# Nanobody variants against a Desulfobacterales HPt domain-containing protein

The target is an HPt domain-containing protein from Desulfobacterales.

Target sequence: MKDAIYGRKMMADISMLDMEIIQETLDDGGPELLEEMKDMLDEEYAEQIESLKQAAEQSDSATISEIAHKFKGECVSLGFTALSEKCEEIEIKGKNNDLSDIGSLLGQMKNIYEQSISEIKDFVSAA

Starting nanobody, numbered sequentially like the target: DVQLQESGGGLVQAGGSLRLSCAASGSVDDFAMLGWWRQAPGKEREFVARITFNRKPKLADSVKGRFTISIDSAENTLALQMNRLKPEDTAVYYCFAFNGRAYWGQGTQVTVSS

Modelled complex:
Amino acid sequence: MKDAIYGRKMMADISMLDMEIIQETLDDGGPELLEEMKDMLDEEYAEQIESLKQAAEQSDSATISEIAHKFKGECVSLGFTALSEKCEEIEIKGKNNDLSDIGSLLGQMKNIYEQSISEIKDFVSAA
Amino acid sequence: DVQLQESGGGLVQAGGSLRLSCAASGSVDDFAMLGWWRQAPGKEREFVARITFNRKPKLADSVKGRFTISIDSAENTLALQMNRLKPEDTAVYYCFAFNGRAYWGQGTQVTVSS
């Protein structure tokens, strides 16, 4: 495996980002385009996490599902694979009216978000 | 598969205004990001403005307060209103769209004379 030389990096890449999308972004618009994508996601995450917290506080499972569904689509388009998978999990919980673990899931989403941003910064620096 | 076509470029005096338009062959509502980039002679392409699918705009600091980006879903176009133009704004302006892959227009020339 070509990536076995960098095995720890390959595991991080598999778990957080769609590297085909990230690499295409770098190839087409360089680090500046990837930085603008990161900034857009930062803005969206700040809004979505606040809205999810408010809906969870009100036990509004339908709104949780709607917010998670929307944010999932953005993450897929931008290549934030791990974040999109967490959004899907939250969306399903909202659809099933199962909010028992919602606080834990939102905490996991925050951790995945932070790791994803860190990986983007590493790719921008290496470019 | 997606085609972007800019229009509205031209020659204008400093202090003047221009409105760029970008027609898309796909729906503007299907992109995560739409925007404008520019490239002056001998320089790297640089960010000018972007707008997201939720219509939230961002402008580069050099054009903030002078340029406005907007989407017209009914006309399926992206627009850039450029006011109080400066000679430093002289560049080829490119329409840009992103949905997991980047798409670029052919560019339109904007020339601001002093």
């Amino acid at each position: 495996m070509k990536d076995a030389i960098y095995g720890r990096k390959m595991m991080a890449d598999i778990s957080m980002l769609d590297m085909e999308i990230i690499q295409e972004t770098l190839d087409d618009g360089g680090p500046e385009l990837l930085e603008e994508m990161k900034d857009m996601l930062d803005e969206e995450y700040a809004e979505q996490i606040e809205s999810l917290k408010q809906a969870a506080e009100q036990s509004d499972s339908a709104t949780i599902s709607e917010i998670a569904h929307k944010f999932k689509g953005e993450c897929v388009s931008l290549g934030f694979t791990a974040l999109s998978e967490k959004c899907e999990e939250i969306e399903i919980k909202g659809k099933n009216n199962d909010l028992s673990d919602i606080g834990s899931l939102l905490g996991q989403m925050k951790n995945i978000y932070e790791q994803s941003i860190s990986e983007i910064k590493d790719f921008v620096s290496a470019a | 598969d997606v085609q972007l076509q800019e229009s509205g470029g031209g020659l204008v005096q400093a202090g003047g205004s221009l409105r760029l338009s970008c027609a898309a062959s796909g729906s503007v509502d299907d992109f995560a990001m739409l925007g404008w980039w520019r490239q002056a002679p001998g320089k790297e392409r640089e960010f000018v403005a972007r707008i997201t699918f939720n219509r939230k705009p961002k402008l580069a600091d050099s054009v903030k307060g002078r340029f406005t980006i907007s989407i017209d879903s009914a006309e399926n176009t992206l627009a850039l209103q450029m006011n109080r133009l400066k000679p430093e704004d002289t560049a080829v302006y490119y329409c840009f769209a992103f949905n997991g892959r980047a798409y670029w227009g052919q560019g339109t020339q904007v020339t601001v004379s002093s």

All structures and binding outcomes here are computed predictions, not experimental measurements.

## K58E

Binder K58, in CDR2, forms salt bridges with target E36 and D39. Its mutation to glutamate is predicted to be deleterious, and the starting design remains the running best. The variant has no reliable modelled pose, but placing a negative charge beside these carboxylates probably turns attraction into repulsion.

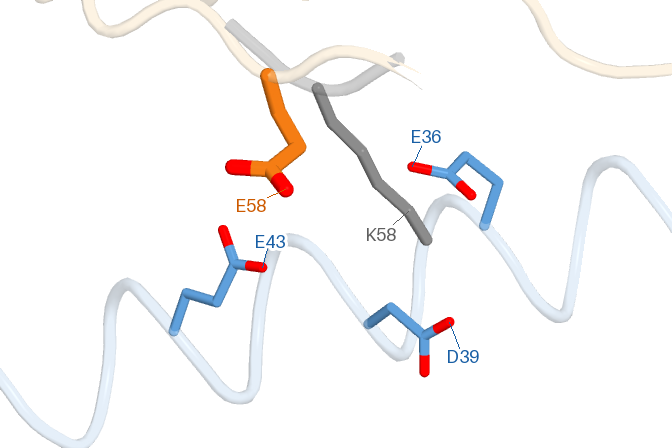
K58E near target E36, D39 and E43, with the old side chain in gray, the new one in orange and target residues in blue. In every panel, a dashed line is a polar contact in that particular model; only those that persist from model to model count as bonds in the text.

## F96P and A102Y

In the binder's CDR3, F96 rests against target L33 and A102 against target D28. Changing them to proline and tyrosine is strongly disfavored by the calculation. The binder cannot be placed with confidence, so contacts offer no explanation, and this variant cannot separate the two mutations.

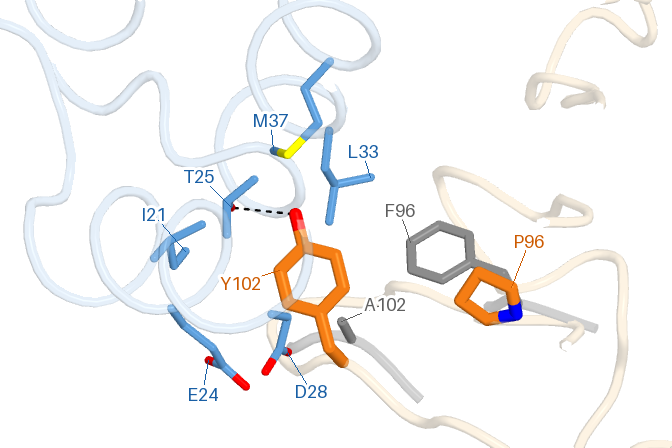
F96P and A102Y with target residues including T25, D28 and L33.

## G100Y

Binder G100, in CDR3, makes a backbone-to-backbone hydrogen bond with target S77. Tyrosine here is predicted to be highly beneficial and enters the running best. The hydrogen bond survives, and the new ring lies against target V76 and S77. Binder F98 also reaches target T25, while binder A102 loses its packing against D28. The gain probably comes from covering surface that glycine leaves bare while preserving the backbone pairing.

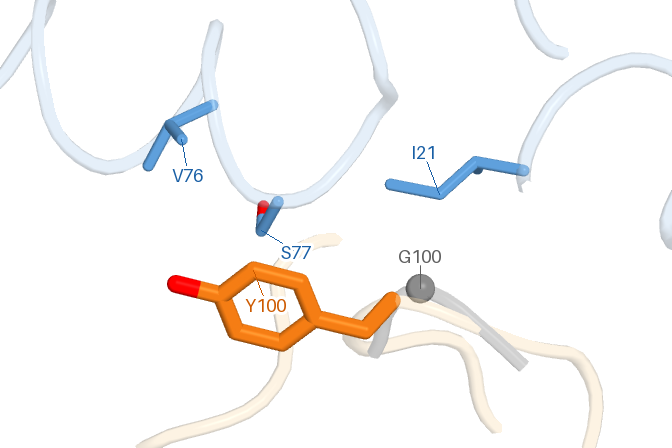
G100Y beside target I21, V76 and S77.

## F98W

Binder F98, in CDR3, sits among target I21, T25, M37 and L78, a largely nonpolar patch. The calculation strongly disfavors enlarging it to tryptophan. W98 keeps those neighbors and hydrogen-bonds to target S77, as does binder N99, but binder Y100 loses its backbone bond to S77. The larger ring may crowd the site and shift the loop, at a cost the new bonds do not repay.

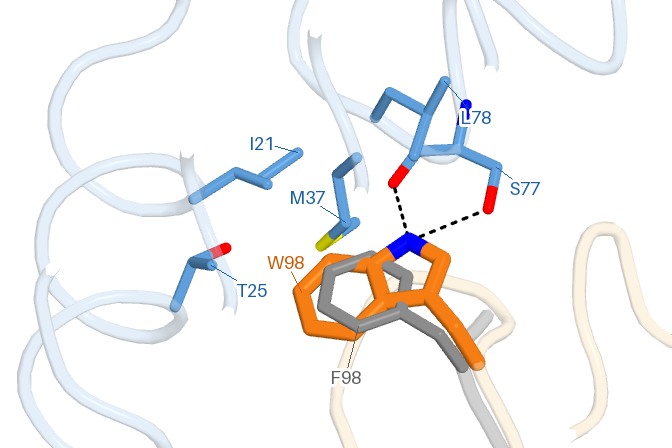
F98W among target I21, T25, M37, S77 and L78.

## F53L and F98S

Binder F53, in CDR2, contacts target E74, while F98 occupies the nonpolar patch. The leucine and serine pair is predicted to be deleterious. L53 still meets E74, but S98 only grazes target L78. Emptying the patch is the likelier cause, although F53L is not tested alone. New hydrogen bonds from binder T52 to target E44 and binder W104 to the target D28 backbone do not rescue the variant.

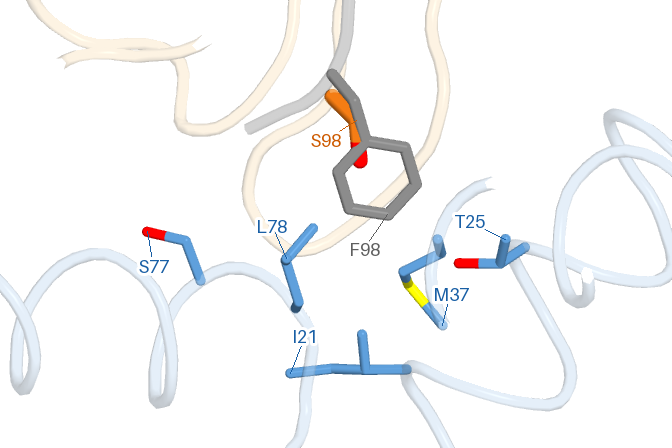
F98S with target I21, T25, M37, S77 and L78.

## T52L

Binder T52, in CDR2, lies against target M40. Leucine in its place is disfavored by the calculation. L52 touches both M40 and target E44, but binder N54 loses its hydrogen bond to E44. Binder R55 forms a salt bridge with E44 while also approaching the like charge of target K70. A bulkier, nonpolar residue seems to disturb the polar arrangement around this glutamate.

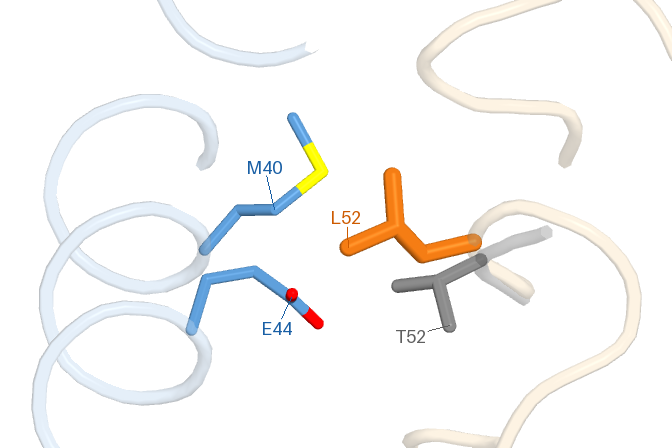
T52L next to target M40 and E44.

## F98W and Y100R

This variant puts tryptophan at binder F98, in the nonpolar patch, and arginine at binder Y100, which covers target V76 and S77. The predicted effect is strongly deleterious. W98 again hydrogen-bonds to the S77 backbone, while R100 retains the backbone pairing with S77 but loses V76. F98W is already costly alone, so arginine's share is unclear. Keeping the backbone pairing is evidently not enough to save this combination.

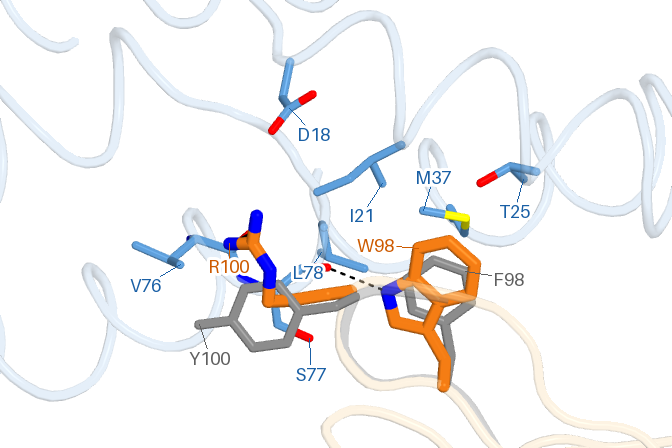
F98W and Y100R with target residues including M37, V76, S77 and L78.

## F96P

Here binder F96, which contacts target L33, becomes proline with no accompanying mutation. The change is heavily disfavored by the calculation. P96 makes no lasting target contact, and packing against target E32 passes from binder framework residue W37 to F47. Proline probably cannot reach L33 and may distort the strand entering CDR3. This mutation could by itself account for the earlier result with A102Y.

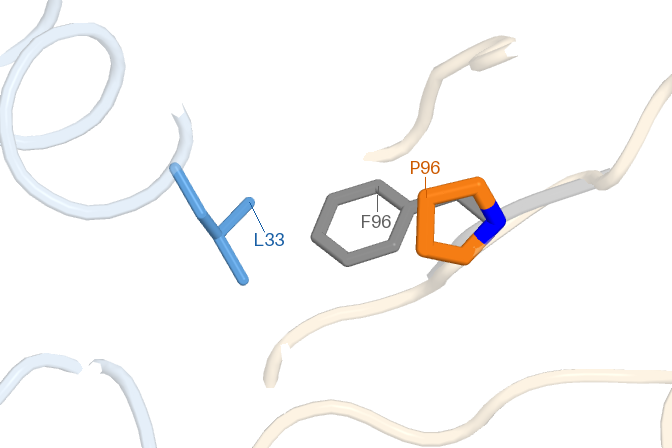
F96P opposite target L33.

## K56T

Binder K56, in CDR2, forms salt bridges with target E44 and E47. Threonine is predicted to be neutral, and the running best keeps lysine. T56 has no persistent contact with the target, which suggests that these salt bridges contribute little overall. Charged pairs at a protein surface often gain little over their interactions with water.

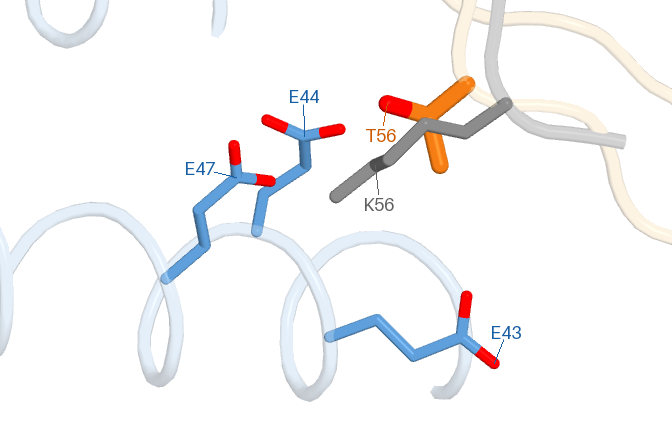
K56T near target E43, E44 and E47.

## K56N and N99R

Binder K56, paired with target E44 and E47, now becomes asparagine, and CDR3 residue N99, which only brushes target S77, becomes arginine. The calculation favors this variant, and both mutations join the running best. N56 hydrogen-bonds to both glutamates, while R99 stays at the fringe of S77. Binder T52 gains packing and a hydrogen bond with E44, although binder R50 loses its salt bridge to target E36. A better polar fit around E44 is plausible, but arginine's positive charge could also help against this acidic target, so neither mutation can take sole credit.

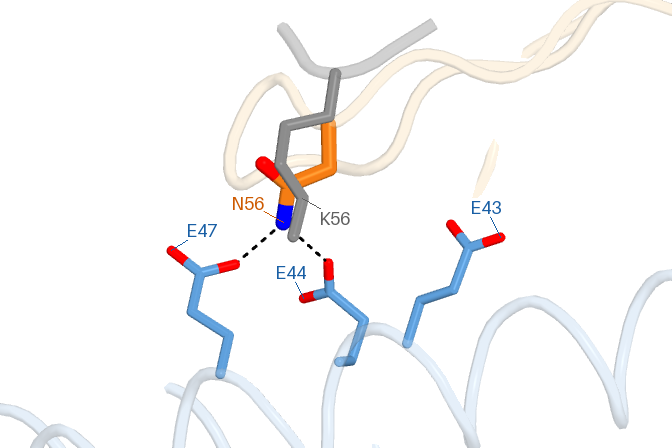
K56N near target E43, E44 and E47.

## F98H and A102F

Binder F98 fills the nonpolar patch, whereas A102 makes only glancing contact with target D28 and L33. Histidine and phenylalanine at these positions are together predicted to be deleterious. H98 hydrogen-bonds to target T25 and keeps M37 and L78, but loses I21. F102 spreads across target T25, D28, G29 and L33, and its backbone hydrogen-bonds to D28. Burying a polar ring at position 98 may outweigh this broader contact, though F102 could also be responsible.

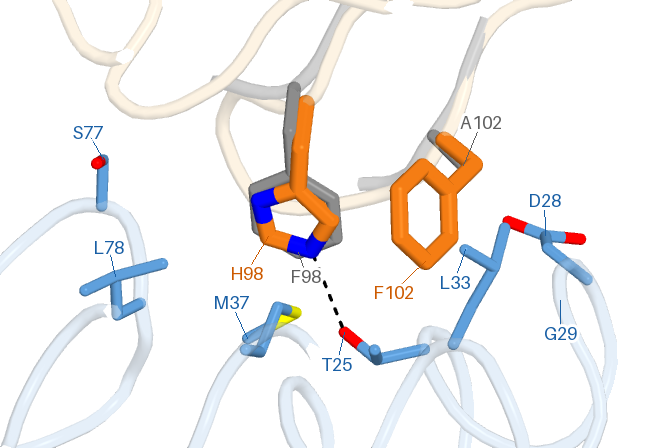
F98H and A102F with target residues including T25, D28, L33, M37 and L78.

## N56Y and R101Y

Binder N56 hydrogen-bonds to target E44 and E47, and R101, in CDR3, lightly touches target E24. Making both tyrosine is strongly disfavored by the calculation. Y56 packs against and hydrogen-bonds to E47 but gives up E44, while Y101 merely skims target E20 and E24. Binder R50 regains its bridge to target E36. Poor accommodation of the ring at 56 and loss of positive charge at 101 are both possible causes, but the contacts do not explain so large a penalty.

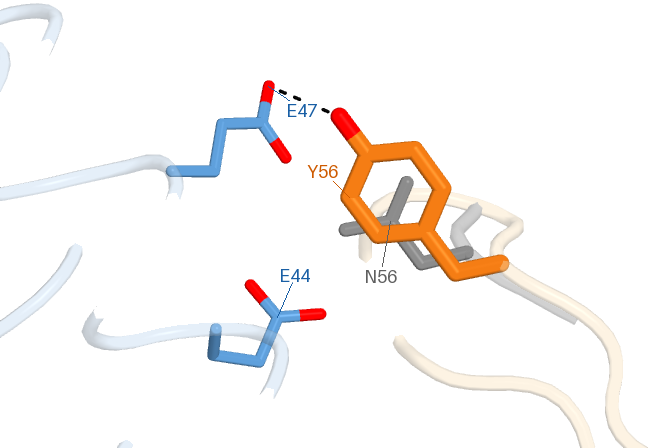
N56Y beside target E44 and E47.

## T52S and N54S

In the binder's CDR2, T52 packs against target M40 and E44, and both T52 and N54 hydrogen-bond to E44. Serine at both positions is predicted to be beneficial, giving a new running best. S52 preserves the threonine's contacts, and S54 bonds to target Q48 as well as E44. The salt bridge from binder R50 to target E36 returns. Small hydroxyl side chains may let the loop settle more comfortably against the helix, although their individual contributions are unresolved.

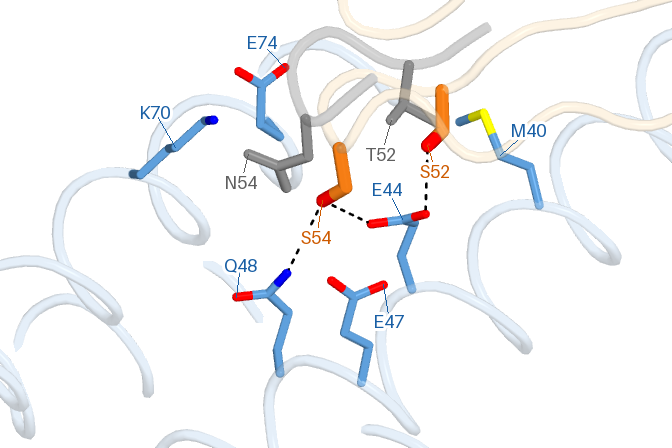
T52S and N54S with target residues including M40, E44 and Q48.

## S54R and N56F

Binder S54 hydrogen-bonds to target E44 and Q48, and N56 to E44 and E47. Their replacement by arginine and phenylalanine is disfavored by the calculation. Neither new residue holds a stable target contact, and binder S52 no longer packs against E44. Dismantling the hydrogen-bond network is the likely cost, and a positive charge near the glutamates does not make up for it.

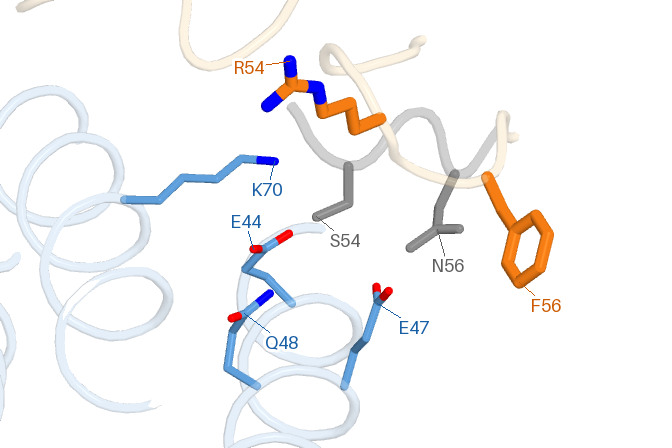
S54R and N56F with target E44, E47, Q48 and K70.

## F96L and F98L

Binder F96 contacts target L33, and F98 contacts target I21, T25, M37 and L78. The double leucine variant is predicted to be neutral and is not carried forward. L96 keeps L33, while L98 retains only M37 and L78. Binder Y100 picks up I21, and binder R101 packs against target E24 and forms a salt bridge with target D28. Some contacts disappear elsewhere, including that of binder M33 with target M37. Nonpolar character thus seems more important here than aromaticity, perhaps because neighbors compensate for the smaller side chains.

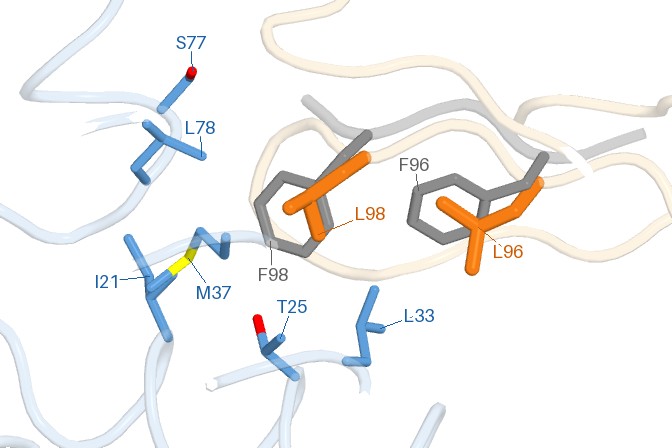
F96L and F98L with target residues including I21, L33, M37 and L78.

## F96R

Binder F96, against target L33, is changed to arginine. The calculation predicts a strongly deleterious effect. R96 still touches L33 and forms a salt bridge with target D28, but binder W104 loses its hydrogen bond to D28 and binder W37 its packing against target E32. Partly burying a charge beside leucine and disturbing these neighbors probably costs more than the bridge returns.

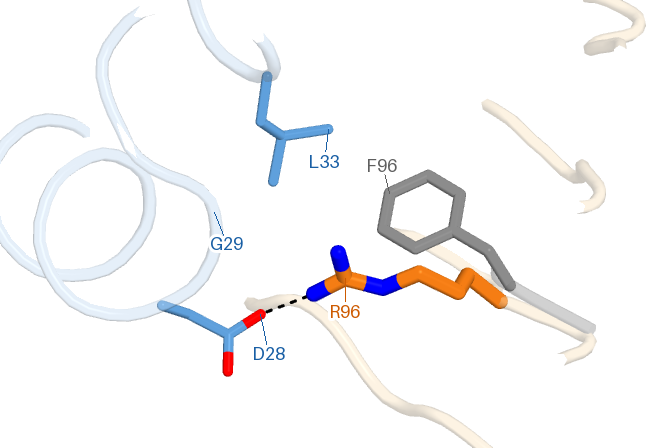
F96R near target D28, G29 and L33.

## What the target wants from a binder

The best design overall carries T52S, N54S, K56N, N99R and G100Y. It is strongly favored over the start by the calculation, and its interface is modelled with confidence.

Sequence: DVQLQESGGGLVQAGGSLRLSCAASGSVDDFAMLGWWRQAPGKEREFVARISFSRNPKLADSVKGRFTISIDSAENTLALQMNRLKPEDTAVYYCFAFRYRAYWGQGTQVTVSS

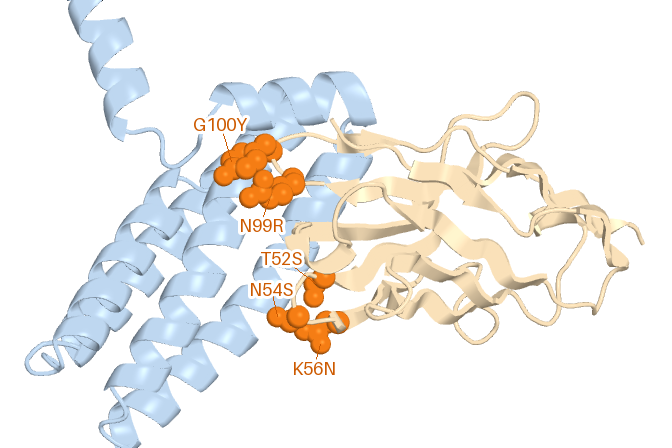
The final complex, with the target in pale blue, the binder in pale orange and side chains that differ from the start as orange spheres.

On the nonpolar part of the target's helical surface, the predictions favor hydrophobic side chains of suitable size: binder F96 against target L33, and binder F98 among target I21, T25, M37 and L78. Leucine at both is tolerated. The clearest single gain comes from binder Y100, which covers target V76 and S77 while keeping its backbone hydrogen bond.

On the acidic part, they favor compact hydrogen-bonding residues, with binder S52, S54 and N56 gathered around target E44, E47 and Q48. Binder K58 complements target E36 and D39. Binder R50 bridges target E36 and E43, and binder M33, W37 and F47 add packing, but none of these four is varied.

The predictions argue against proline or arginine at binder position 96, tryptophan at 98, leucine at 52 and a negative charge at 58. Polar residues at 98 and bulky ones at 54 or 56 are also suspect, though they appear only in combinations. A new hydrogen bond or salt bridge is no guarantee of better predicted binding when it displaces an existing fit.